# Mutating a nanobody against an Alcanivorax DUF2591 protein

Our target was a DUF2591 domain-containing protein from Alcanivorax, possibly one domain of it: MTKRIAIAELEGVALDWAVAEAEGLERIESQPPLIRHWLDQYGTPMSGTWCPTEDWSQCGPLMDEHLYRIDKPVNGDKCWAQTHDMKTIQGGPNRLIAACRAIVAAQNPSGFVDVPDELVEGE

Our starting binder was a 117-residue nanobody: QVQLVESGGGLVQSGDSLRLSCTASGRLKDFELVGWYRQAPGKRRELVADIFLGGSINYADSVKGRFTISRDNTKDTVYLQMNSLKPEDTAVYYCNAFDDEDDGLYWGKGTQVTVSS

The site lay on several target strands and their neighboring loops. The binder's Phe52, Phe98 and Asp100 rested on the target's Trp80, while its Asp50 formed a salt bridge with the target's Arg69.

Every structure and binding change here was computed, not measured. Numbering is sequential along each chain, without an antibody scheme, and each variant was compared with the best design so far, the parent sequence.

## Variant 1

Mutating leucine 33 to phenylalanine and leucine 105 to asparagine rendered the binder neither more nor less potent in the prediction. Phe33 reached the target's Ile89, and Asn105 hydrogen-bonded to the backbone of its Met86 and Lys87. But the binder's Asp103 lost its hydrogen bond to the target's Gln90, perhaps cancelling those gains. The parent sequence stayed.

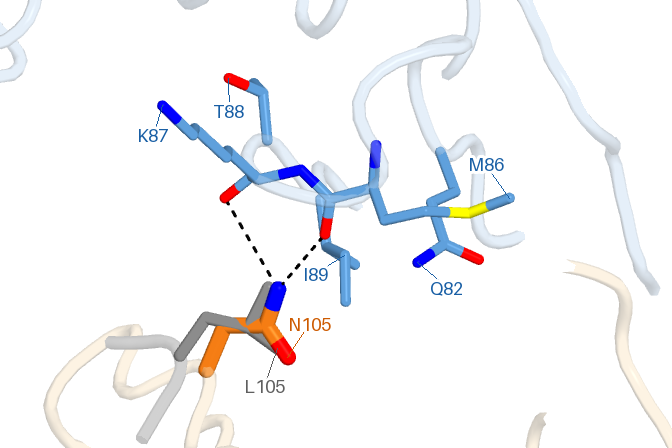
Leucine 105 to asparagine near Met86, Lys87 and Ile89, with the old side chain gray, the new orange and target residues blue. In every panel, a dashed line is a polar contact in that particular model; some don't hold up in repeat predictions, and the text doesn't count them.

## Variant 2

Leucine 33 to glycine with leucine 105 to histidine was scored against the parent sequence, and its predicted binding was judged far worse. No reliable pose emerged. Leu105 had lain against the target's Lys87 and Ile89, where a polar ring may have fitted poorly.

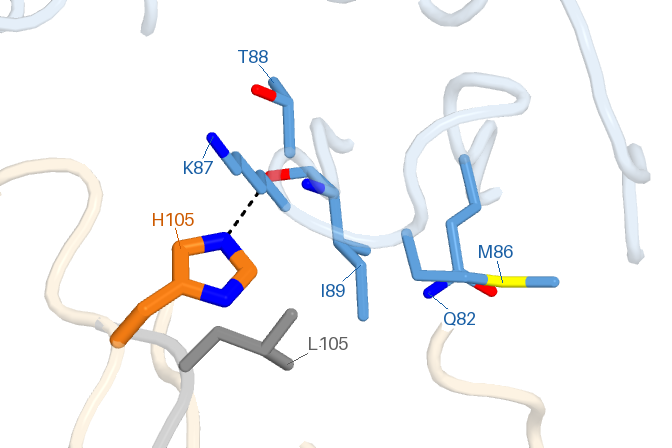
Leucine 105 to histidine near the target's Lys87 and Ile89.

## Variant 3

Swapping aspartate 50 to proline and phenylalanine 52 to tyrosine left a much weaker predicted binder, with no dependable placement. Proline could not pair with the target's Arg69 and may have distorted the strand, while tyrosine added a hydroxyl near the target's Pro73 and Trp80.

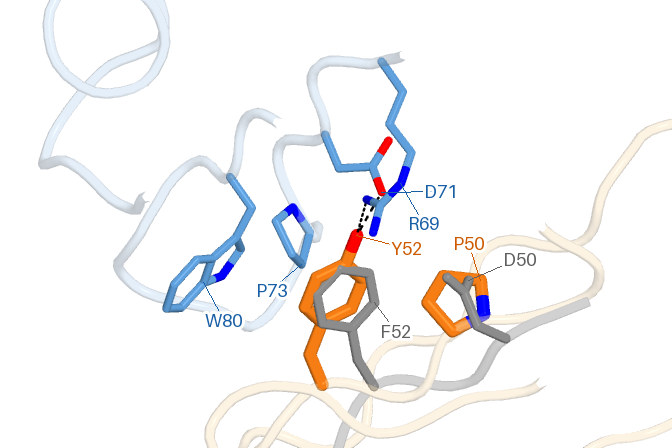
Aspartate 50 to proline and phenylalanine 52 to tyrosine near the target's Arg69 and Trp80.

## Variant 4

With aspartate 50 to glycine and phenylalanine 98 to leucine, the binder was expected to bind far less tightly. Its pose was uncertain. The charge facing the target's Arg69 was gone, as was the ring against its Trp80 and Ile89, and either could have mattered.

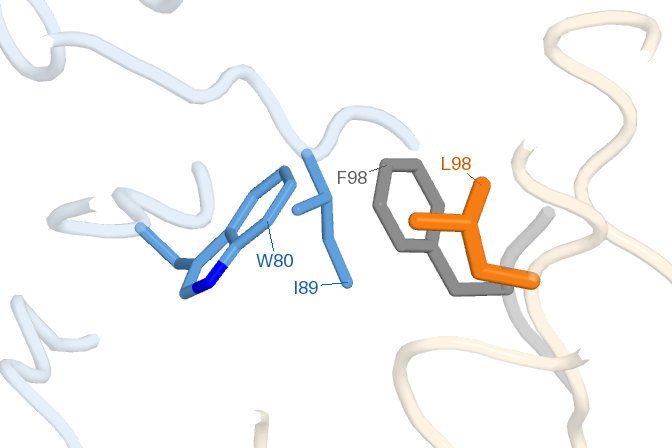
Phenylalanine 98 to leucine, overlaid on the earlier pose, near the target's Trp80 and Ile89.

## Variant 5

Next came aspartate 100 to leucine with aspartate 103 to asparagine, which greatly improved predicted binding. Asp100 had touched only the target's Trp80, whereas Leu100 also reached its Pro73 and Lys78. Asn103 kept the hydrogen bond to the target's Gln90, added one to its Gly91 backbone and nestled against its Ala8.

Leucine plausibly suited that nonpolar patch, and an amide can donate hydrogen bonds that a carboxylate cannot. Although the binder's Leu47 left the target's Tyr68, this became the parent sequence, with the credit shared between both mutations.

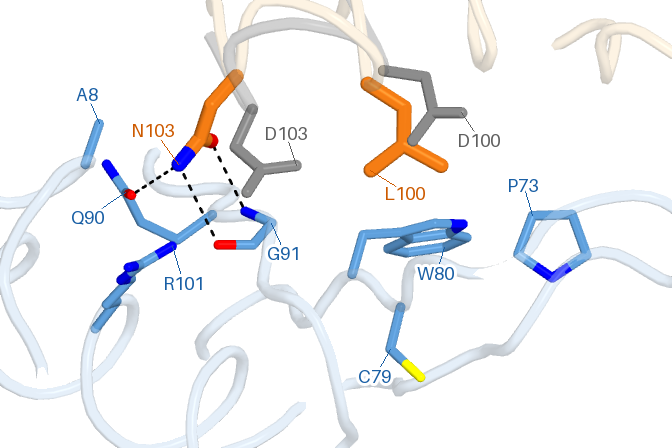
Aspartate 100 to leucine and aspartate 103 to asparagine, old binder overlaid on the new pose, near the target's Trp80, Gln90 and Gly91.

## Variant 6

Changing leucine 100 to phenylalanine and asparagine 103 to phenylalanine rendered the binder far less potent in the model, without a credible pose. Two rings may have crowded the site, and Phe103 lacked the amide that had bonded to the target's Gln90 and Gly91.

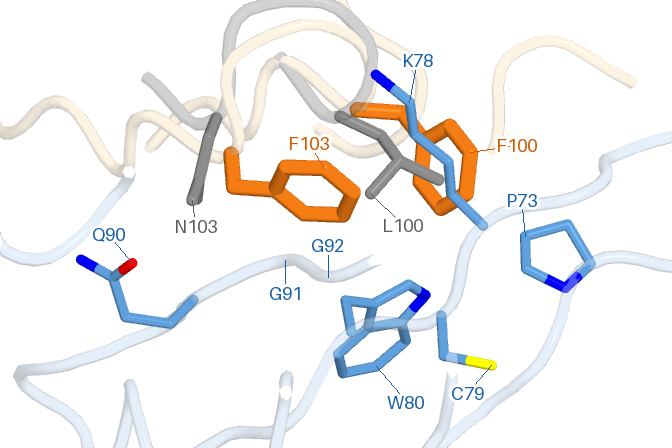
Leucine 100 and asparagine 103 to phenylalanine, overlaid on the earlier pose, near the target's Trp80 and Gln90.

## Variant 7

For phenylalanine 52 to leucine with phenylalanine 98 to threonine, computed binding was judged far worse. Both rings had pressed on the target's Trp80. The model found no convincing arrangement, perhaps because smaller side chains left that indole poorly covered.

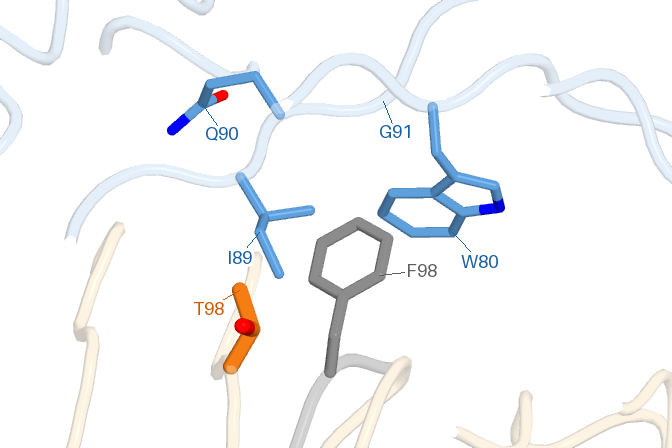
Phenylalanine 98 to threonine near the target's Trp80 and Ile89.

## Variant 8

Swapping glutamate 32 to aspartate and leucine 100 to phenylalanine gave a much weaker predicted binder. The shorter Asp32 lost hold of the target's Pro73 and Trp80, and Phe100 missed its Lys78. The binder's Phe98 also left Trp80, and its Glu101 lost a backbone hydrogen bond to Lys78, suggesting a displaced CDR3 loop.

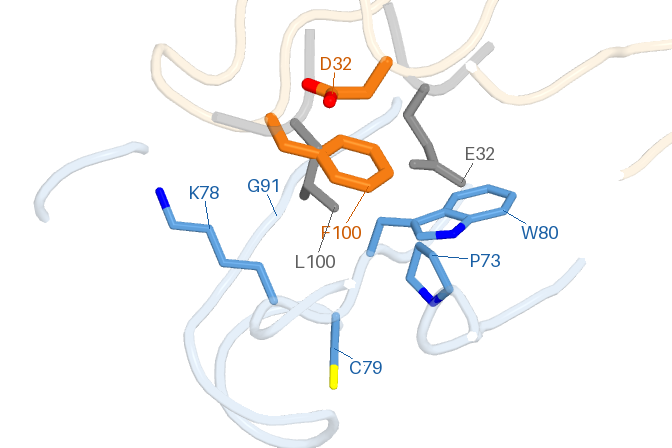
Glutamate 32 to aspartate and leucine 100 to phenylalanine near the target's Pro73, Lys78 and Trp80.

## Variant 9

Carrying glutamate 101 to serine and asparagine 103 to aspartate, the binder was predicted to bind far less tightly, and could not be placed reliably. Serine could in principle have kept the backbone bond to the target's Lys78, but lacked the complementary charge. Asp103 undid the amide beside the target's Gly91.

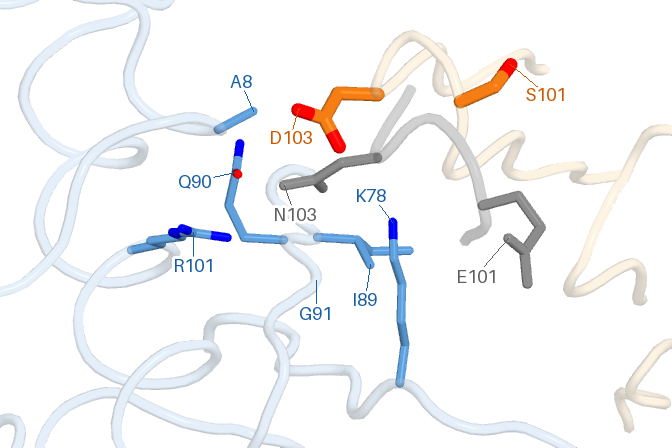
Glutamate 101 to serine and asparagine 103 to aspartate near the target's Lys78 and Gly91.

## Variant 10

We turned to leucine 33 to phenylalanine with leucine 100 to isoleucine, which badly impaired modelled binding. Phe33 added the target's Ile89 to its contact with Trp80, but Ile100 traded Trp80 for the target's Cys79. Branching nearer the backbone may have spoiled the fit.

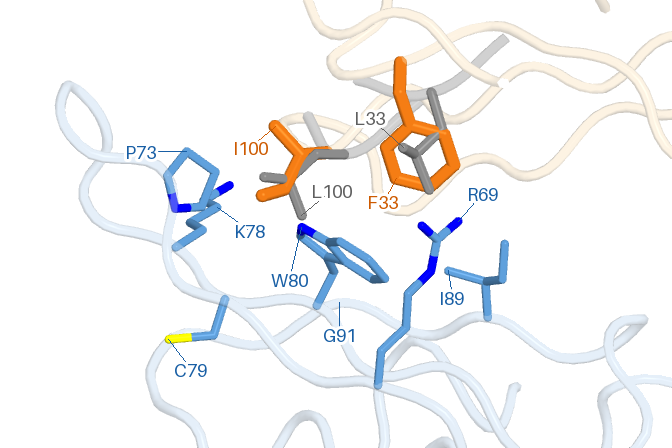
Leucine 33 to phenylalanine and leucine 100 to isoleucine near the target's Cys79, Trp80 and Ile89.

## Variant 11

Mutating phenylalanine 98 to methionine and leucine 100 to proline made the binder far less potent by prediction. Met98 still met the target's Trp80 and Ile89, but Pro100 only grazed Trp80 and lost the target's Pro73 and Lys78. Renewed contact between the binder's Leu47 and the target's Tyr68 apparently did not compensate.

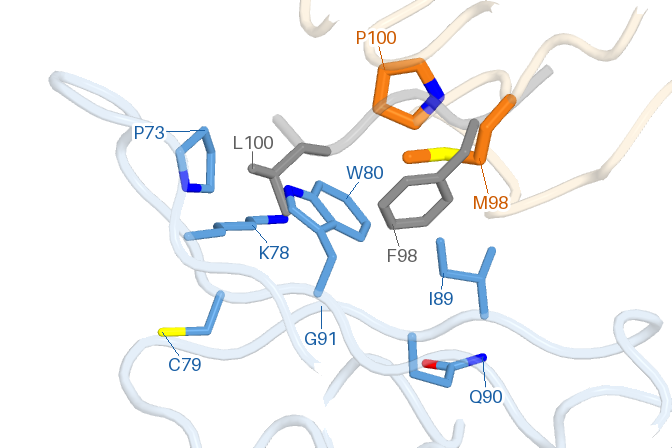
Phenylalanine 98 to methionine and leucine 100 to proline near the target's Pro73, Trp80 and Ile89.

## Variant 12

Aspartate 50 to threonine with asparagine 103 to arginine was judged far worse in predicted binding. The pose was unresolved. Threonine gave up the salt bridge to the target's Arg69, and arginine was probably too long for the spot beside its Gly91.

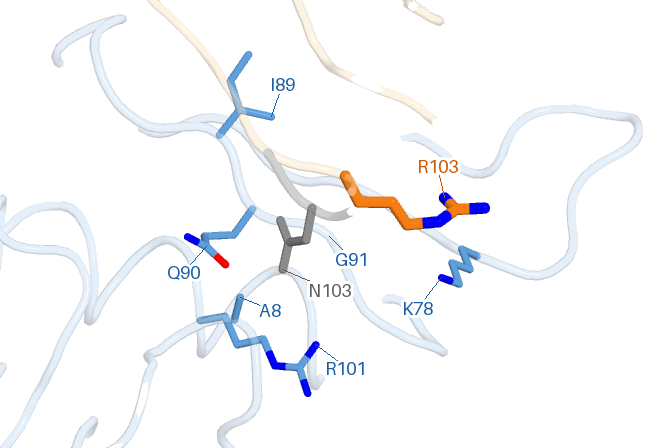
Asparagine 103 to arginine, overlaid on the earlier pose, near the target's Ala8, Gln90 and Gly91.

## Variant 13

Exchanging leucine 33 to arginine and leucine 100 to aspartate left a much weaker binder in the model. Arg33 gained a salt bridge to the target's Asp71 and a hydrogen bond to its Gln82, but abandoned its Trp80 and sat near its like-charged Arg69. Asp100 retained only Trp80. The new polar bonds seemingly could not offset the repulsion and lost packing.

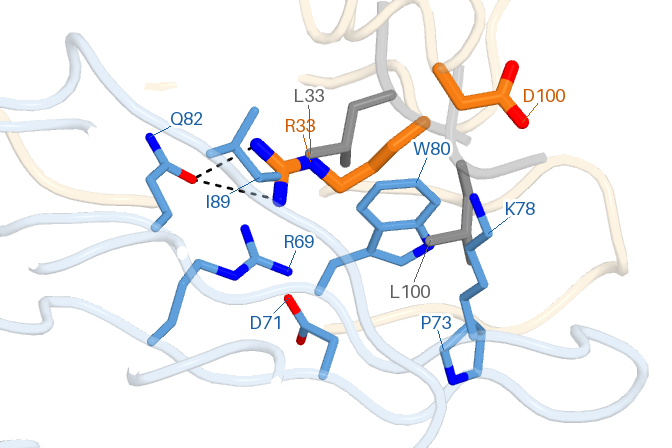
Leucine 33 to arginine and leucine 100 to aspartate near the target's Arg69, Asp71 and Trp80.

## Variant 14

With leucine 33 to phenylalanine and leucine 105 to asparagine, the binder was predicted to bind more tightly than the parent sequence. Phe33 spanned the target's Trp80 and Ile89. Asn105 gave up the target's Thr88 but kept Ile89 and hydrogen-bonded to its Lys87 backbone. The binder's Asn103 gained a bond to the target's Ala8 backbone, and its Glu32 no longer sat near the target's like-charged Asp71.

This became the parent sequence. The same pair had made little difference in variant 1, so its value apparently depended on Leu100, Asn103 or both.

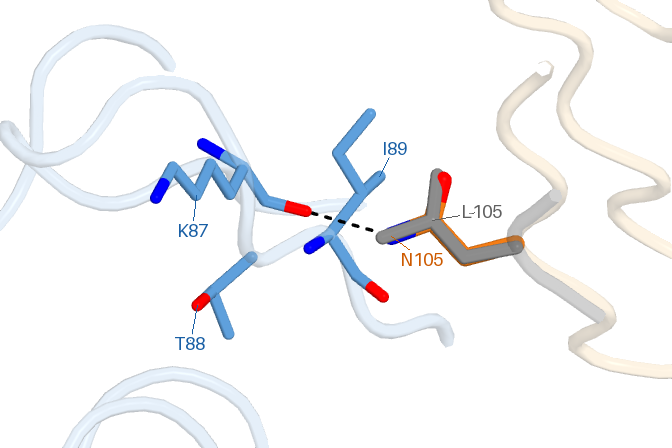
Leucine 105 to asparagine near the target's Lys87, Thr88 and Ile89.

## Variant 15

Then came phenylalanine 52 to aspartate with asparagine 103 to lysine, which severely impaired predicted binding. No trustworthy pose was found. A charge replaced the ring on the target's Trp80, and lysine probably could not reproduce the amide's bonds to its Ala8, Gln90 and Gly91.

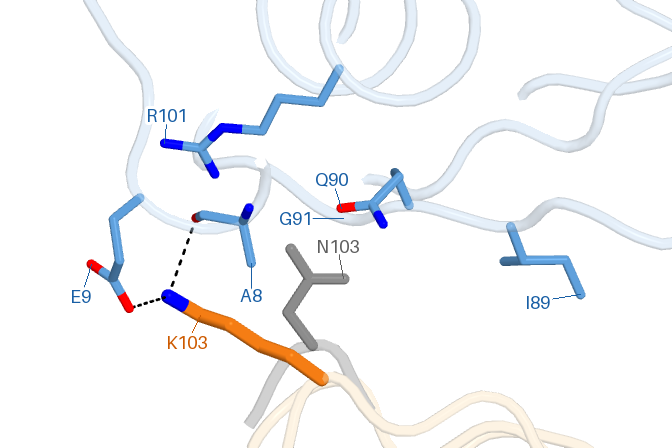
Asparagine 103 to lysine near the target's Ala8, Gln90 and Gly91.

## Variant 16

Changing glutamate 32 to aspartate and phenylalanine 52 to isoleucine rendered the binder far less potent in the calculation. Asp32 lost the target's Pro73, while Ile52 left its Trp80 and merely brushed its Arg69. Both replacements seemed to lack the necessary reach.

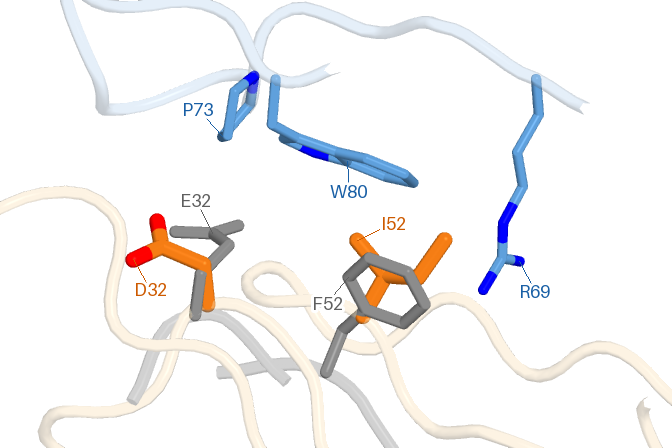
Glutamate 32 to aspartate and phenylalanine 52 to isoleucine near the target's Arg69, Pro73 and Trp80.

## Variant 17

For phenylalanine 33 to glycine with asparagine 105 to aspartate, modelled binding was judged far worse. Gly33 had no side chain to cover the target's Trp80 and Ile89. Asp105 bonded to the backbone of Ile89 instead of the target's Lys87, and the binder's Arg45 also left Lys87. Lost packing plausibly contributed.

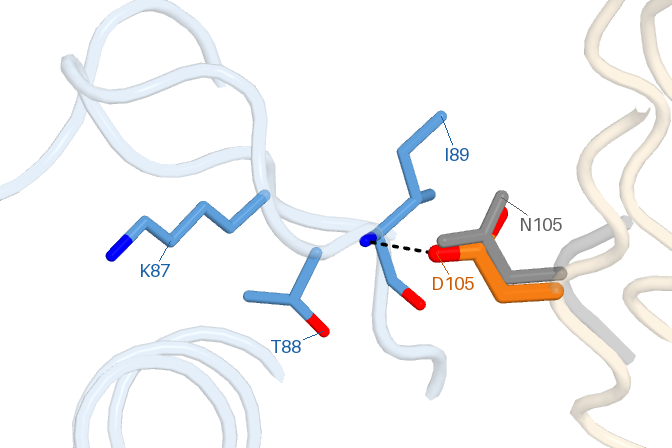
Asparagine 105 to aspartate near the target's Lys87 and Ile89.

## Variant 18

Swapping phenylalanine 98 to arginine and asparagine 103 to arginine produced a much weaker predicted binder, with no reliable pose. Phe98 had rested on the target's Trp80, Ile89 and Gln90. Long cations probably suited neither that largely nonpolar surface nor Asn103's close backbone contacts.

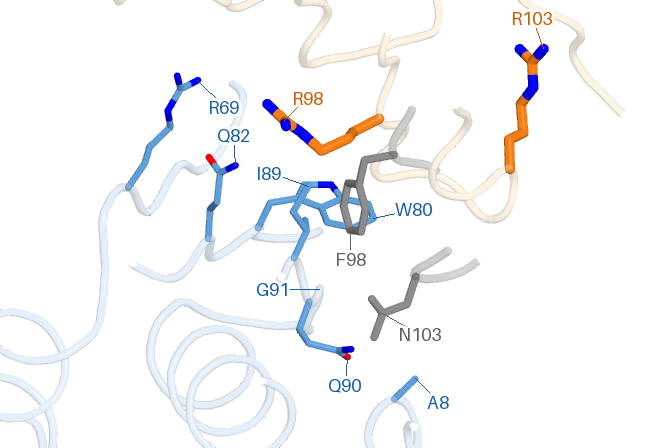
Phenylalanine 98 and asparagine 103 to arginine near the target's Trp80, Ile89 and Gln90.

## Variant 19

With phenylalanine 98 to tyrosine and asparagine 103 to aspartate, the binder was expected to bind far less tightly. The model could not place it with confidence. The starting design had accommodated Asp103, so the added hydroxyl may have contributed, but no contacts were available to settle this.

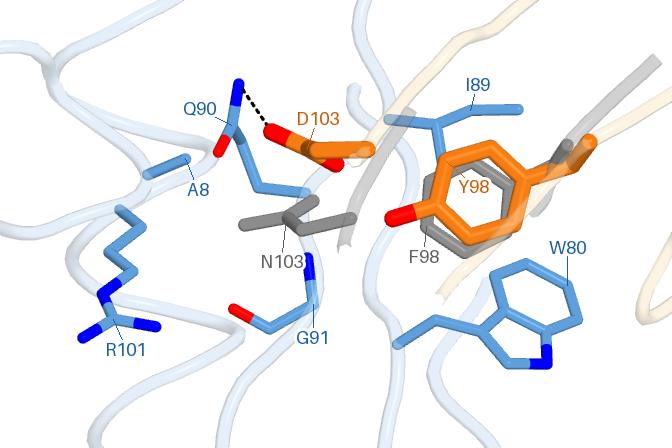
Phenylalanine 98 to tyrosine and asparagine 103 to aspartate near the target's Trp80 and Gly91.

## What the target wanted

The best design was variant 14, carrying Phe33, Leu100, Asn103 and Asn105: QVQLVESGGGLVQSGDSLRLSCTASGRLKDFEFVGWYRQAPGKRRELVADIFLGGSINYADSVKGRFTISRDNTKDTVYLQMNSLKPEDTAVYYCNAFDLEDNGNYWGKGTQVTVSS

Its modelled interface was confident, and its predicted binding far better than the start's.

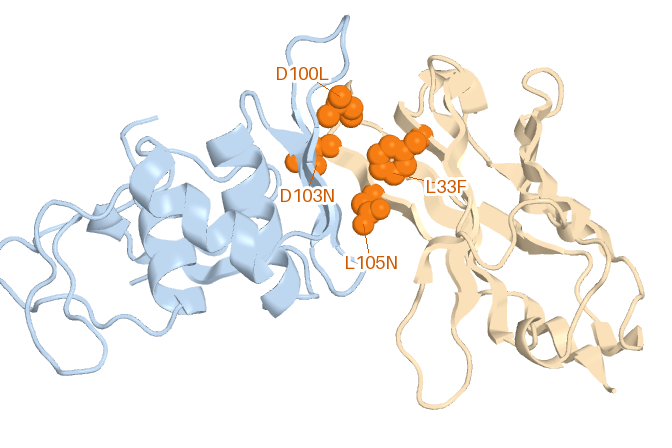
The final complex, with the target pale blue, the binder pale orange and side chains differing from the start as orange spheres.

Mutations always came in pairs, so individual preferences remained inferences. The predictions favored a nonpolar cluster around the target's Trp80, made of the binder's Phe33, Phe52, Phe98 and Leu100, with Phe33 and Phe98 also covering the target's Ile89. Beside it they favored neutral amides: Asn103 for the target's Ala8, Gln90 and Gly91, and Asn105 for its Lys87 backbone.

The favored design also kept the binder's Asp50 and Glu101 paired with the target's Arg69 and Lys78, respectively, and its Glu32 against the target's Pro73. In the framework, Tyr37 hydrogen-bonded to the target's Arg69 and Gln82, while Arg45 and Trp107 lay against its Lys87, though none of these three binder positions was varied.

The predictions argued against replacing the binder's Asp50, Phe52 or Phe98, shortening Glu32, or putting glycine or arginine at 33. They also disfavored bulk or charge at 103, and even close relatives of leucine at 100, where shape seemed to matter as much as hydrophobicity.